Shaping a nanobody against holo-[acyl-carrier-protein] synthase

The starting design was a nanobody of 117 residues that rested all three of its binding loops on a mostly helical face of its target, a holo-[acyl-carrier-protein] synthase from the PVC group of bacteria. All structures and outcomes described here were computed, and none was checked by experiment.

Target sequence: MKGRGIRGIGIDLVENDRMEAVIERWGARFKDKVFSPAEQAYCDSKGFPAQHYAGRFAIKEAVTKALGTGMGPLVAWRDIEVERDENTGAPSVRLSPRVRRMIGSGEILVSLSHTRRYAVAQALWIAPASRQRGGSRN

Starting nanobody: QVQLAESGGGLVQPGGSLRLSCSASGGTGPILELGWYRQAPGKQRELVASIDGLDDDDTNYADSVKGRFTISRDNVEKRVYLEMNNLKPEDTAVYYCNAETIIGGYWGQGTQVTVSS

Computed backbone of the complex, before any changes:
């Protein structure tokens, strides 16, 4: 009998001011490459959009590190969509079909924190749950 | 961590041609701009050519290489190239690949280009 194992972990740190500068210089060309329309609509609705863009970027990077792929031919920026729980505000990710196939019934868990200067994200790749027999104790 | 690897340098006669290649690997983030710089002995590193890393292929060239050098990129292979034609002794330098990303700029270790009769 085995519980759920961790298959990978990733962490990423992004400077909010660097994100702001990149958005100012490259504009929609950068945003469209990395972020979905829904992600952009969310970030652009905020008082400091760059902080929210930095958070989503950090999550995407952390996820690819947890998968062990980095961004590239296996996992592209748009394969990872950052969502927010309407009730709690907690971040989660929705994976494209091809990335979902890579992990099967496994899960990607994410967490985000930020200051005025930085966004930091963590990602965990969790193995599929082991089947539990009936009658196991709690 | 971005890693850049250059290839294609060497010794060539004046008027000759070389093709430099640079590949990017690792966690690059979106590459915002790719470029080639060079540094001759005793001189500061200078821009040779750059190309937009996003879907708009705007290029920029140093005046000393316009009409002789061509930068290009392959989005599928994540490579950037420098075609160098009509090479002159003044083009002798170590050539460096550069990538600008969201988290900063990255440099390769360089490849030597020597133009000598």
């Amino acid at each position: 009998m085995k519980g759920r194992g961790i298959r990978g972990i990733g962490i990423d740190l992004v400077e909010n001011d660097r994100m702001e500068a990149v958005i100012e210089r490259w504009g929609a060309r950068f945003k469209d490459k990395v972020f979905s329309p829904a992600e952009q609509a969310y970030c652009d609705s905020k008082g400091f959009p760059a902080q929210h863009y930095a958070g989503r970027f950090a999550i995407k990077e952390a996820v690819t590190k947890a998968l062990g792929t980095g961004m590239g031919p296996l996992v592209a920026w748009r394969d990872i969509e950052v969502e927010r729980d309407e009730n709690t505000g907690a971040p989660s990710v929705r994976l494209s079909p091809r990335v979902r196939r890579m992990i099967g019934s496994g899960e990607i868990l994410v967490s985000l924190s930020h200051t005025r200067r930085y966004a930091v994200a963590q990602a965990l790749w969790i193995a599929p749950a082991s089947r539990q027999r009936g009658g196991s104790r709690n | 961590q971005v890693q850049l690897a250059e290839s294609g340098g060497g010794l060539v006669q004046p008027g000759g041609s070389l093709r430099l290649s640079c590949s990017a690997s690792g966690g690059t983030g979106p590459i915002l701009e790719l470029g080639w710089y060079r540094q001759a002995p005793g001189k500061q590193r200078e821009l040779v050519a750059s190309i937009d890393g996003l879907d708009d292929d705007d290029t920029n060239y140093a005046d000393s290489v316009k009409g002789r050098f061509t930068i290009s990129r392959d989005n599928v292979e994540k490579r950037v190239y420098l075609e160098m034609n009509n090479l002159k002794p003044e083009d002798t330098a170590v050539y460096y690949c550069n990538a600008e990303t969201i988290i900063g700029g990255y440099w390769g270790q360089g490849t030597q280009v020597t133009v000598s009769s």

Residues are numbered sequentially along each chain, not by an antibody scheme. In the binder's first loop, CDR1, Pro30 lay against target Val34 and Trp77, Leu32 against target Val22, Trp26 and Phe30, and Glu33 formed a salt bridge with target Arg25. In CDR2, Asp52 and Asp56 paired with target Arg29, while Leu54 covered target Trp26, Arg29 and Phe30. CDR3 held target Arg18 through a salt bridge from Glu100 and backbone hydrogen bonds from Thr101 and Ile102, and Ile102 also reached target Met19, Val22 and Phe57. This design was the first template, meaning the best design so far, on which each new swap was made.

The first design put glutamate in place of Gly104 in CDR3 and showed no change in predicted affinity compared with the template. Glycine had only grazed target Arg18, and glutamate did no more, despite its complementary charge. Elsewhere, binder Thr28 gained a hydrogen bond to target Glu61, and binder Leu32 lost its backbone hydrogen bond to target Trp26. Placing an acid near an arginine was not enough to make a salt bridge, and Gly104 stayed.

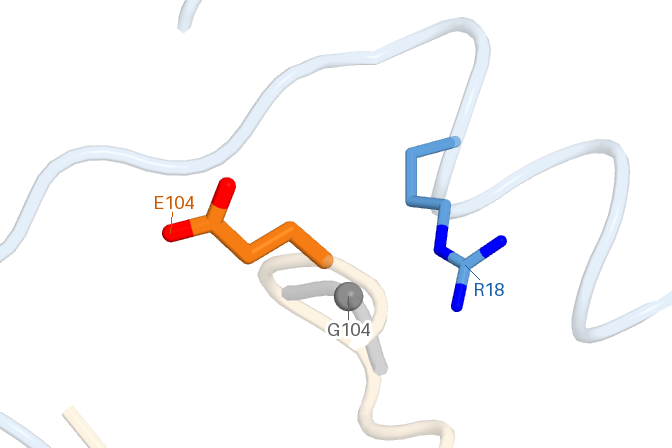
Glutamate (orange) in place of Gly104 (gray), with target Arg18 (blue). Throughout, dashed lines are the polar contacts of just the one model drawn; the discussion ignores those that don't recur across predictions.

The design with tyrosine in place of Glu100, also in CDR3, was predicted to bind more strongly. The salt bridge to target Arg18 gave way to a hydrogen bond, and the new ring lay against both Arg18 and target Trp26. Arginine offers a flat guanidinium group and a hydrocarbon stem as well as a charge, so tyrosine probably gained by covering those surfaces and the tryptophan while keeping a polar link. This design became the template.

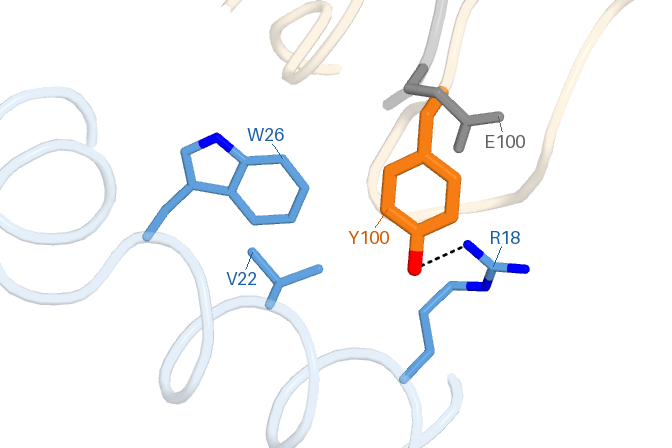
Tyrosine in place of Glu100, with target Arg18, Val22 and Trp26.

With tyrosine in place of Leu32 in CDR1, the nanobody bound far worse in the prediction. Leucine had nestled against target Val22 and Trp26, with its backbone hydrogen-bonded to Trp26. The variant could not be placed reliably on the target, so its contacts were unknown. A long, rigid ring with a polar tip may simply not have fitted this nonpolar spot. Leu32 was retained.

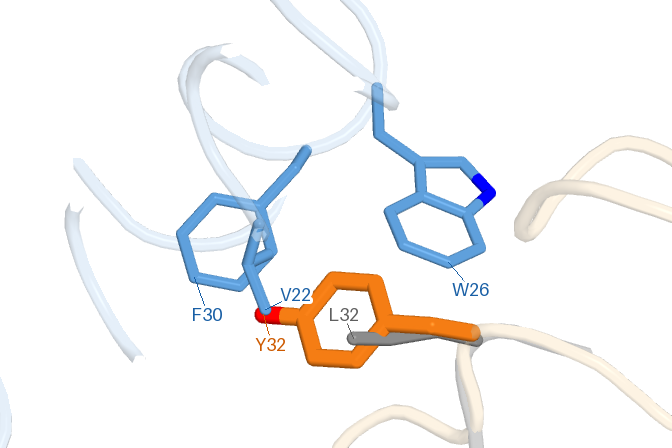
Tyrosine in place of Leu32, laid onto the earlier design's pose, with target Val22, Trp26 and Phe30.

Tyrosine in place of Gly29, together with phenylalanine in place of Glu33, seemed to diminish the computed affinity. In the template these CDR1 residues had supplied a backbone hydrogen bond to target Glu61 and a salt bridge to target Arg25, respectively. No dependable arrangement emerged for the variant. Losing glycine could have restricted the loop's backbone, and phenylalanine cannot form a salt bridge, but neither swap could be blamed alone. Both were dropped.

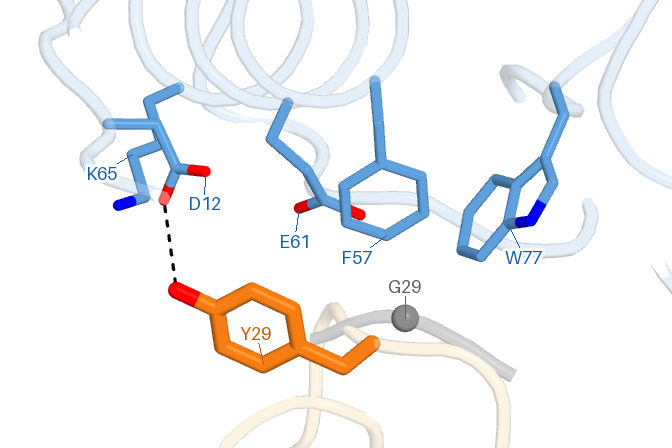
Tyrosine in place of Gly29, with target Asp12, Phe57, Glu61, Lys65 and Trp77.

In the modelled complex, the design with glutamate in place of Asp52 bound less favorably than the template. This CDR2 aspartate had both hydrogen-bonded to target Trp26 and paired with target Arg29. The variant's position on the target was uncertain. Since the charge was unchanged, the likely difficulty was reach: an extra methylene could have carried the carboxylate past the point where it served both partners. Asp52 stayed.

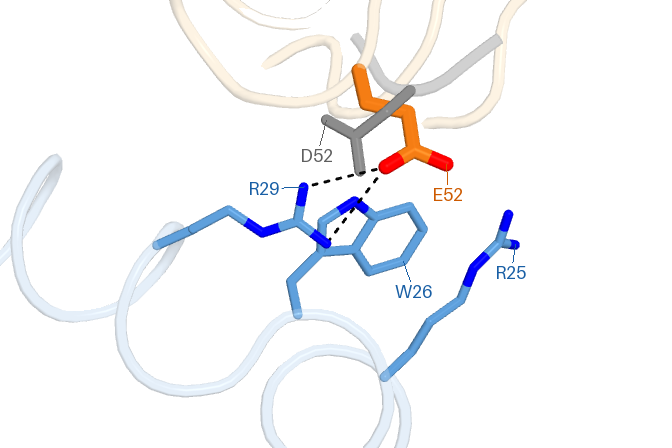
Glutamate in place of Asp52, with target Arg25, Trp26 and Arg29.

With isoleucine in place of Leu54 in CDR2, the interface was expected to become weaker. Leucine had spread across target Trp26, Arg29, Phe30 and Lys33, whereas the variant yielded no trustworthy complex. The two side chains have the same size, but isoleucine branches next to the backbone, which suggested that shape mattered here as well as hydrophobicity. The template kept Leu54.

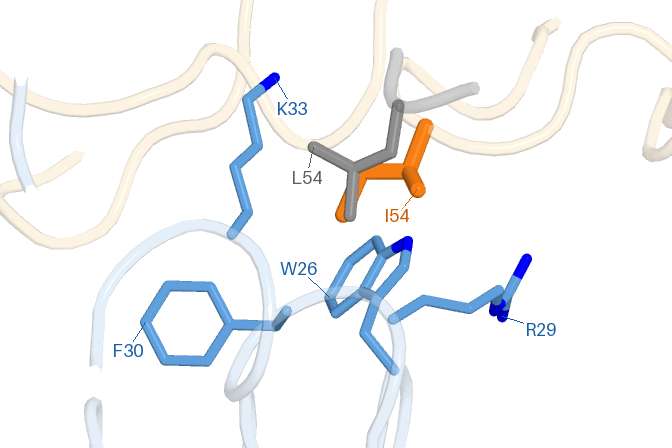
Isoleucine in place of Leu54, with target Trp26, Arg29, Phe30 and Lys33.

Compared with the template, the binder carrying glycine in place of Tyr100 showed a loss of predicted affinity. Tyrosine's hydrogen bond to target Arg18 and its packing against Arg18 and Trp26 disappeared, and glycine made no lasting contact of its own. The backbone hydrogen bond from binder Leu32 to target Trp26 was lost too. This supported the view that the tyrosine side chain was itself contributing, and it remained.

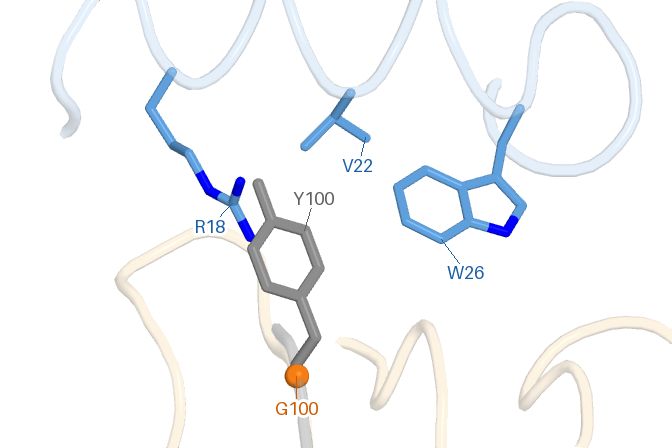
Glycine in place of Tyr100, with target Arg18, Val22 and Trp26.

The design with phenylalanine in place of Pro30 and aspartate in place of Gly105 was predicted to bind far more strongly. In the template, the CDR1 proline had touched target Phe30, Phe57 and Trp77. Phenylalanine kept those partners and added Val34, plausibly filling this largely aromatic pocket more completely. In CDR3, where glycine had made no stable contact, Asp105 formed a salt bridge with target Arg18. Binder Ile102 also gained contact with target Phe30, and binder Gly104 a backbone hydrogen bond to Arg18, although binder Leu32 lost its backbone bond to target Trp26. This comparison alone could not divide the credit, and both swaps passed into the new template.

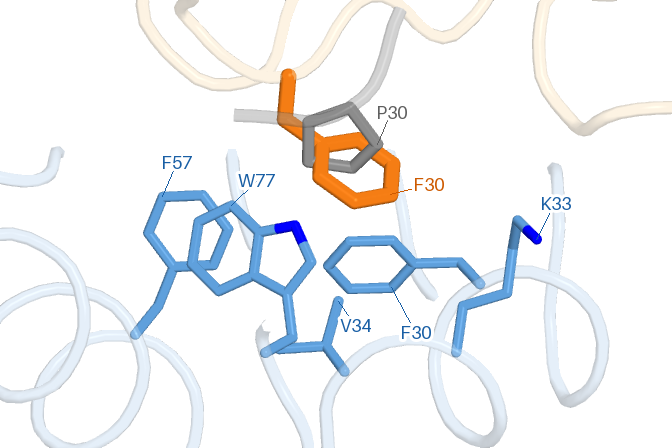
Phenylalanine in place of binder Pro30, with target Phe30, Lys33, Val34, Phe57 and Trp77.

The variant with asparagine in place of Asp105 bound about equally well in the prediction. The salt bridge to target Arg18 vanished, and the neutral amide only brushed the arginine. That charge pair therefore appeared dispensable, which pointed indirectly to the binder's Phe30 as the larger part of the preceding gain. With no improvement on offer, Asp105 stayed.

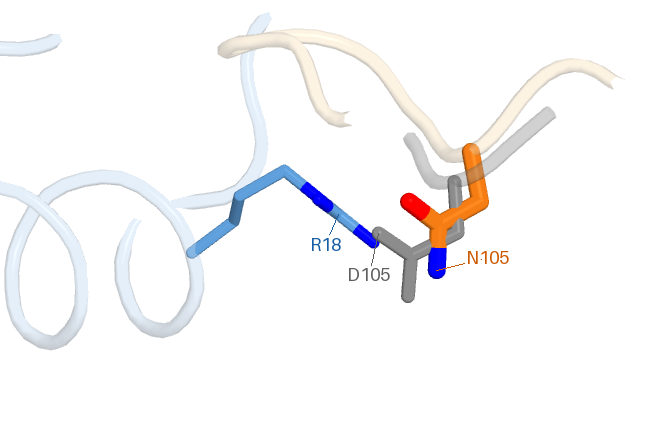
Asparagine in place of Asp105, with target Arg18.

Serine in place of the binder's Phe30 seemed to lower the modelled affinity. The ring had pressed against target Phe30, Val34, Phe57 and Trp77, while serine made only glancing contact with target Phe57, Glu61 and Trp77. A small polar group presumably left the hydrophobic pocket underfilled. As a single swap, this gave direct support for the phenylalanine, which was kept.

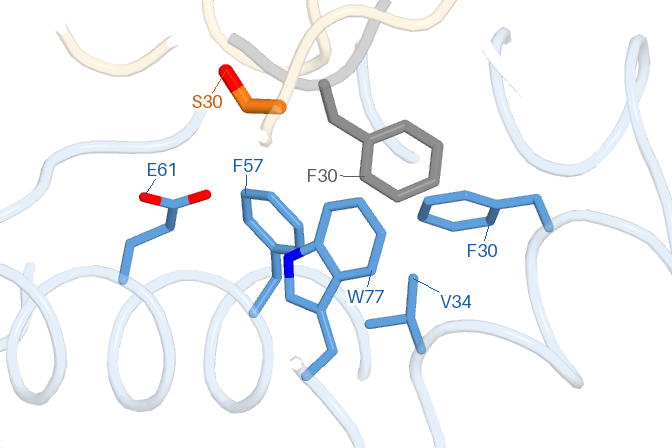
Serine in place of binder Phe30, with target Phe30, Val34, Phe57, Glu61 and Trp77.

In the computed complex, the design with tryptophan in place of the binder's Phe30 bound less favorably than the template. The larger ring still met target Phe30, Val34 and Trp77, but it exchanged target Phe57 for Lys33. Read alongside serine, this suggested a pocket of fairly definite dimensions, which a phenyl ring fitted and an indole could occupy only by sitting differently. Phenylalanine again remained.

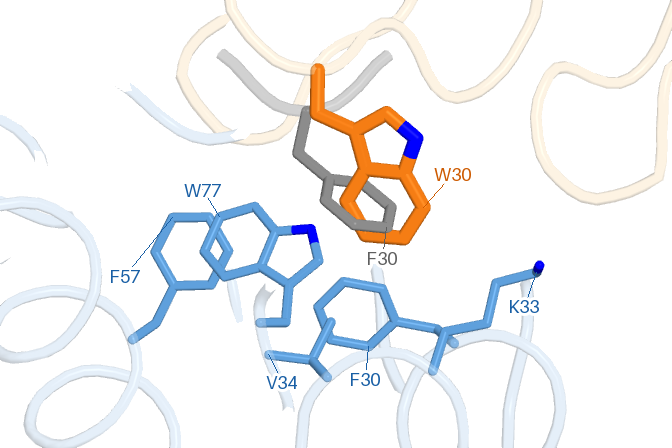
Tryptophan in place of binder Phe30, with target Phe30, Lys33, Val34, Phe57 and Trp77.

With tryptophan in place of Tyr100, the interface was predicted to weaken. In this template tyrosine lay against target Arg18 and Trp26. Tryptophan kept both and reached target Val22 as well, but binder Gly104 lost its backbone hydrogen bond to Arg18. The bulkier ring may have disturbed the way CDR3 wrapped around the arginine, so that touching more of the target brought no net benefit. Tyr100 was retained.

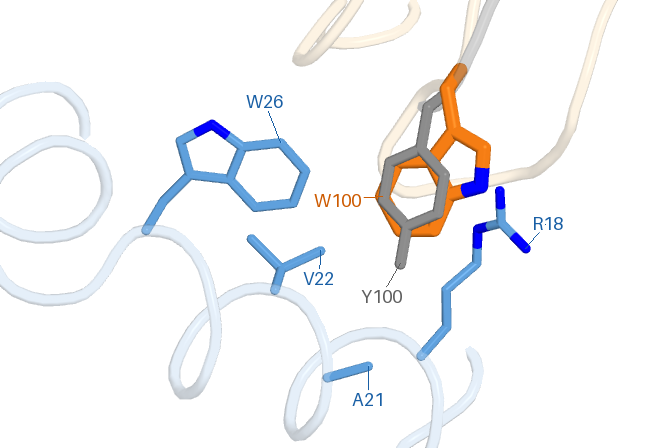
Tryptophan in place of Tyr100, with target Arg18, Ala21, Val22 and Trp26.

Relative to the template, the binder carrying leucine in place of Thr28 and tyrosine in place of Asp52 lost predicted affinity. The CDR1 threonine had skimmed target Glu61, and leucine found no consistent partner. In CDR2, tyrosine rested on target Trp26 and Arg29 but gave up aspartate's salt bridge. Binder Asp58 now paired with Arg29, while binder Leu54 lost its packing against Trp26 and Arg29, and binder Ile102 against target Phe30. The ring may have displaced Leu54, though the effects of the two swaps were not separated. Neither was carried forward.

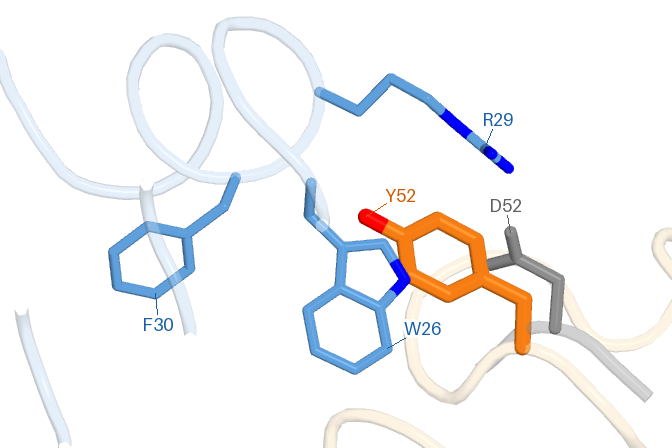
Tyrosine in place of Asp52, with target Trp26, Arg29 and Phe30.

The design with valine in place of Ile102 in CDR3 was computed to bind more strongly. Valine preserved the backbone hydrogen bond to target Arg18 and the packing against target Val22, Phe30 and Phe57, and gave up only target Met19. The contacts did not explain the gain, although a side chain shorter by one carbon may have settled with less strain. This design became the template.

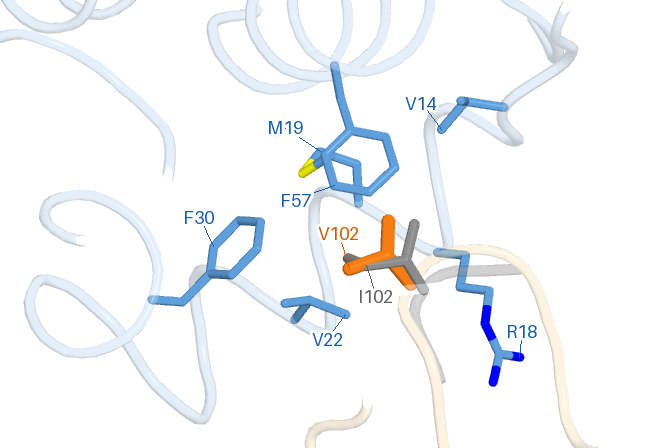
Valine in place of Ile102, with target Val14, Arg18, Met19, Val22, Phe30 and Phe57.

The variant with leucine in place of the neighboring Ile103 bound about as well as the template in the model. Isoleucine had lightly touched target Asp12, Leu13, Val14, Arg18 and Phe57, whereas leucine settled against Phe57 alone. Trading diffuse contact for a firmer, narrower one apparently made little difference, and Ile103 stayed.

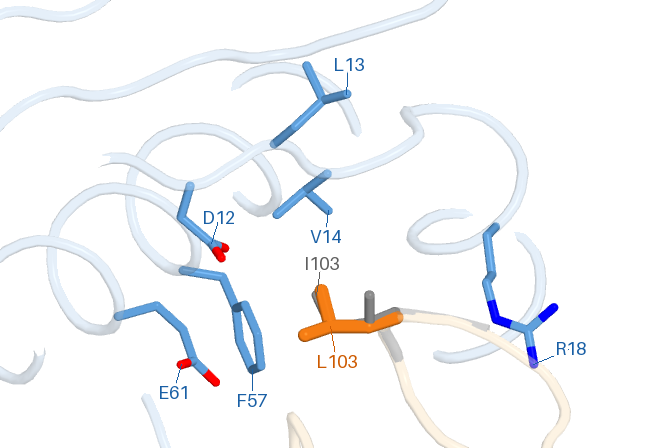
Leucine in place of Ile103, with target Asp12, Leu13, Val14, Arg18, Phe57 and Glu61.

Alanine in place of Leu32 appeared to reduce the predicted affinity. Leucine had spanned target Val22, Trp26 and Phe30, and alanine's methyl group reached only Trp26. Together with the earlier tyrosine, this suggested that the site needed a medium-sized nonpolar side chain, long enough to cover the patch without crowding it. Leu32 was kept.

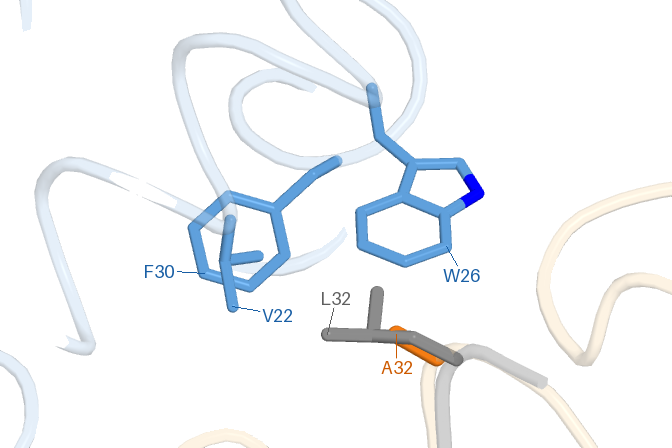
Alanine in place of Leu32, with target Val22, Trp26 and Phe30.

The best design overall carried phenylalanine in place of Pro30, tyrosine in place of Glu100, valine in place of Ile102 and aspartate in place of Gly105. It was predicted to bind far better than the starting nanobody, and its interface was modelled with confidence.

Final nanobody: QVQLAESGGGLVQPGGSLRLSCSASGGTGFILELGWYRQAPGKQRELVASIDGLDDDDTNYADSVKGRFTISRDNVEKRVYLEMNNLKPEDTAVYYCNAYTVIGDYWGQGTQVTVSS

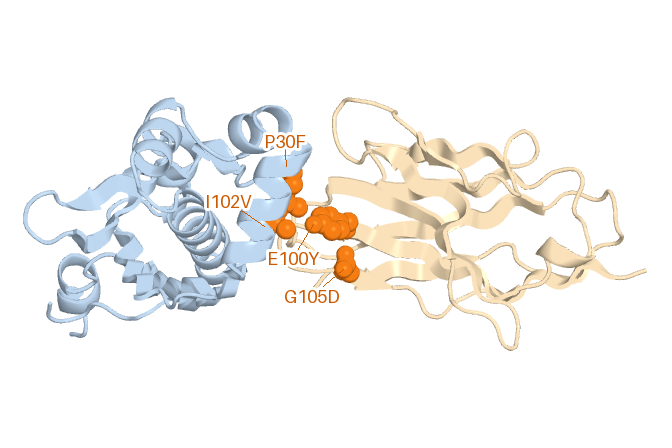
The whole final complex, with the target in pale blue, the binder in pale orange and the side chains that differ from the start as orange spheres.

Taken together, the predictions favored a binder that covered this target's hydrophobic face with closely fitted side chains. At binder position 30 they favored phenylalanine, set among target Phe30, Val34, Phe57 and Trp77, and at position 100 tyrosine, lying against target Arg18 and Trp26. Leucine suited binder positions 32 and 54, both beside target Trp26, and the compact valine suited position 102. Around this core, binder Glu33, Asp52 and Asp55 paired with target Arg25, Arg29 and Lys33, respectively, and the CDR3 backbone held target Arg18. Of those acids only Asp52 was varied alone, and there the shorter side chain was preferred.

The predictions argued against shrinking or enlarging the favored residues at binder positions 30, 32 and 100, shifting the branch at 54, or lengthening the acid at 52. They also disfavored the paired bulky swaps at 29 and 33 and at 28 and 52. Positions 103 to 105 tolerated the single swaps tried, and negative charge at 104 or 105 showed no clear benefit of its own. Above all, they favored matching the size and shape of each side chain to its patch of the target over adding bulk or charge.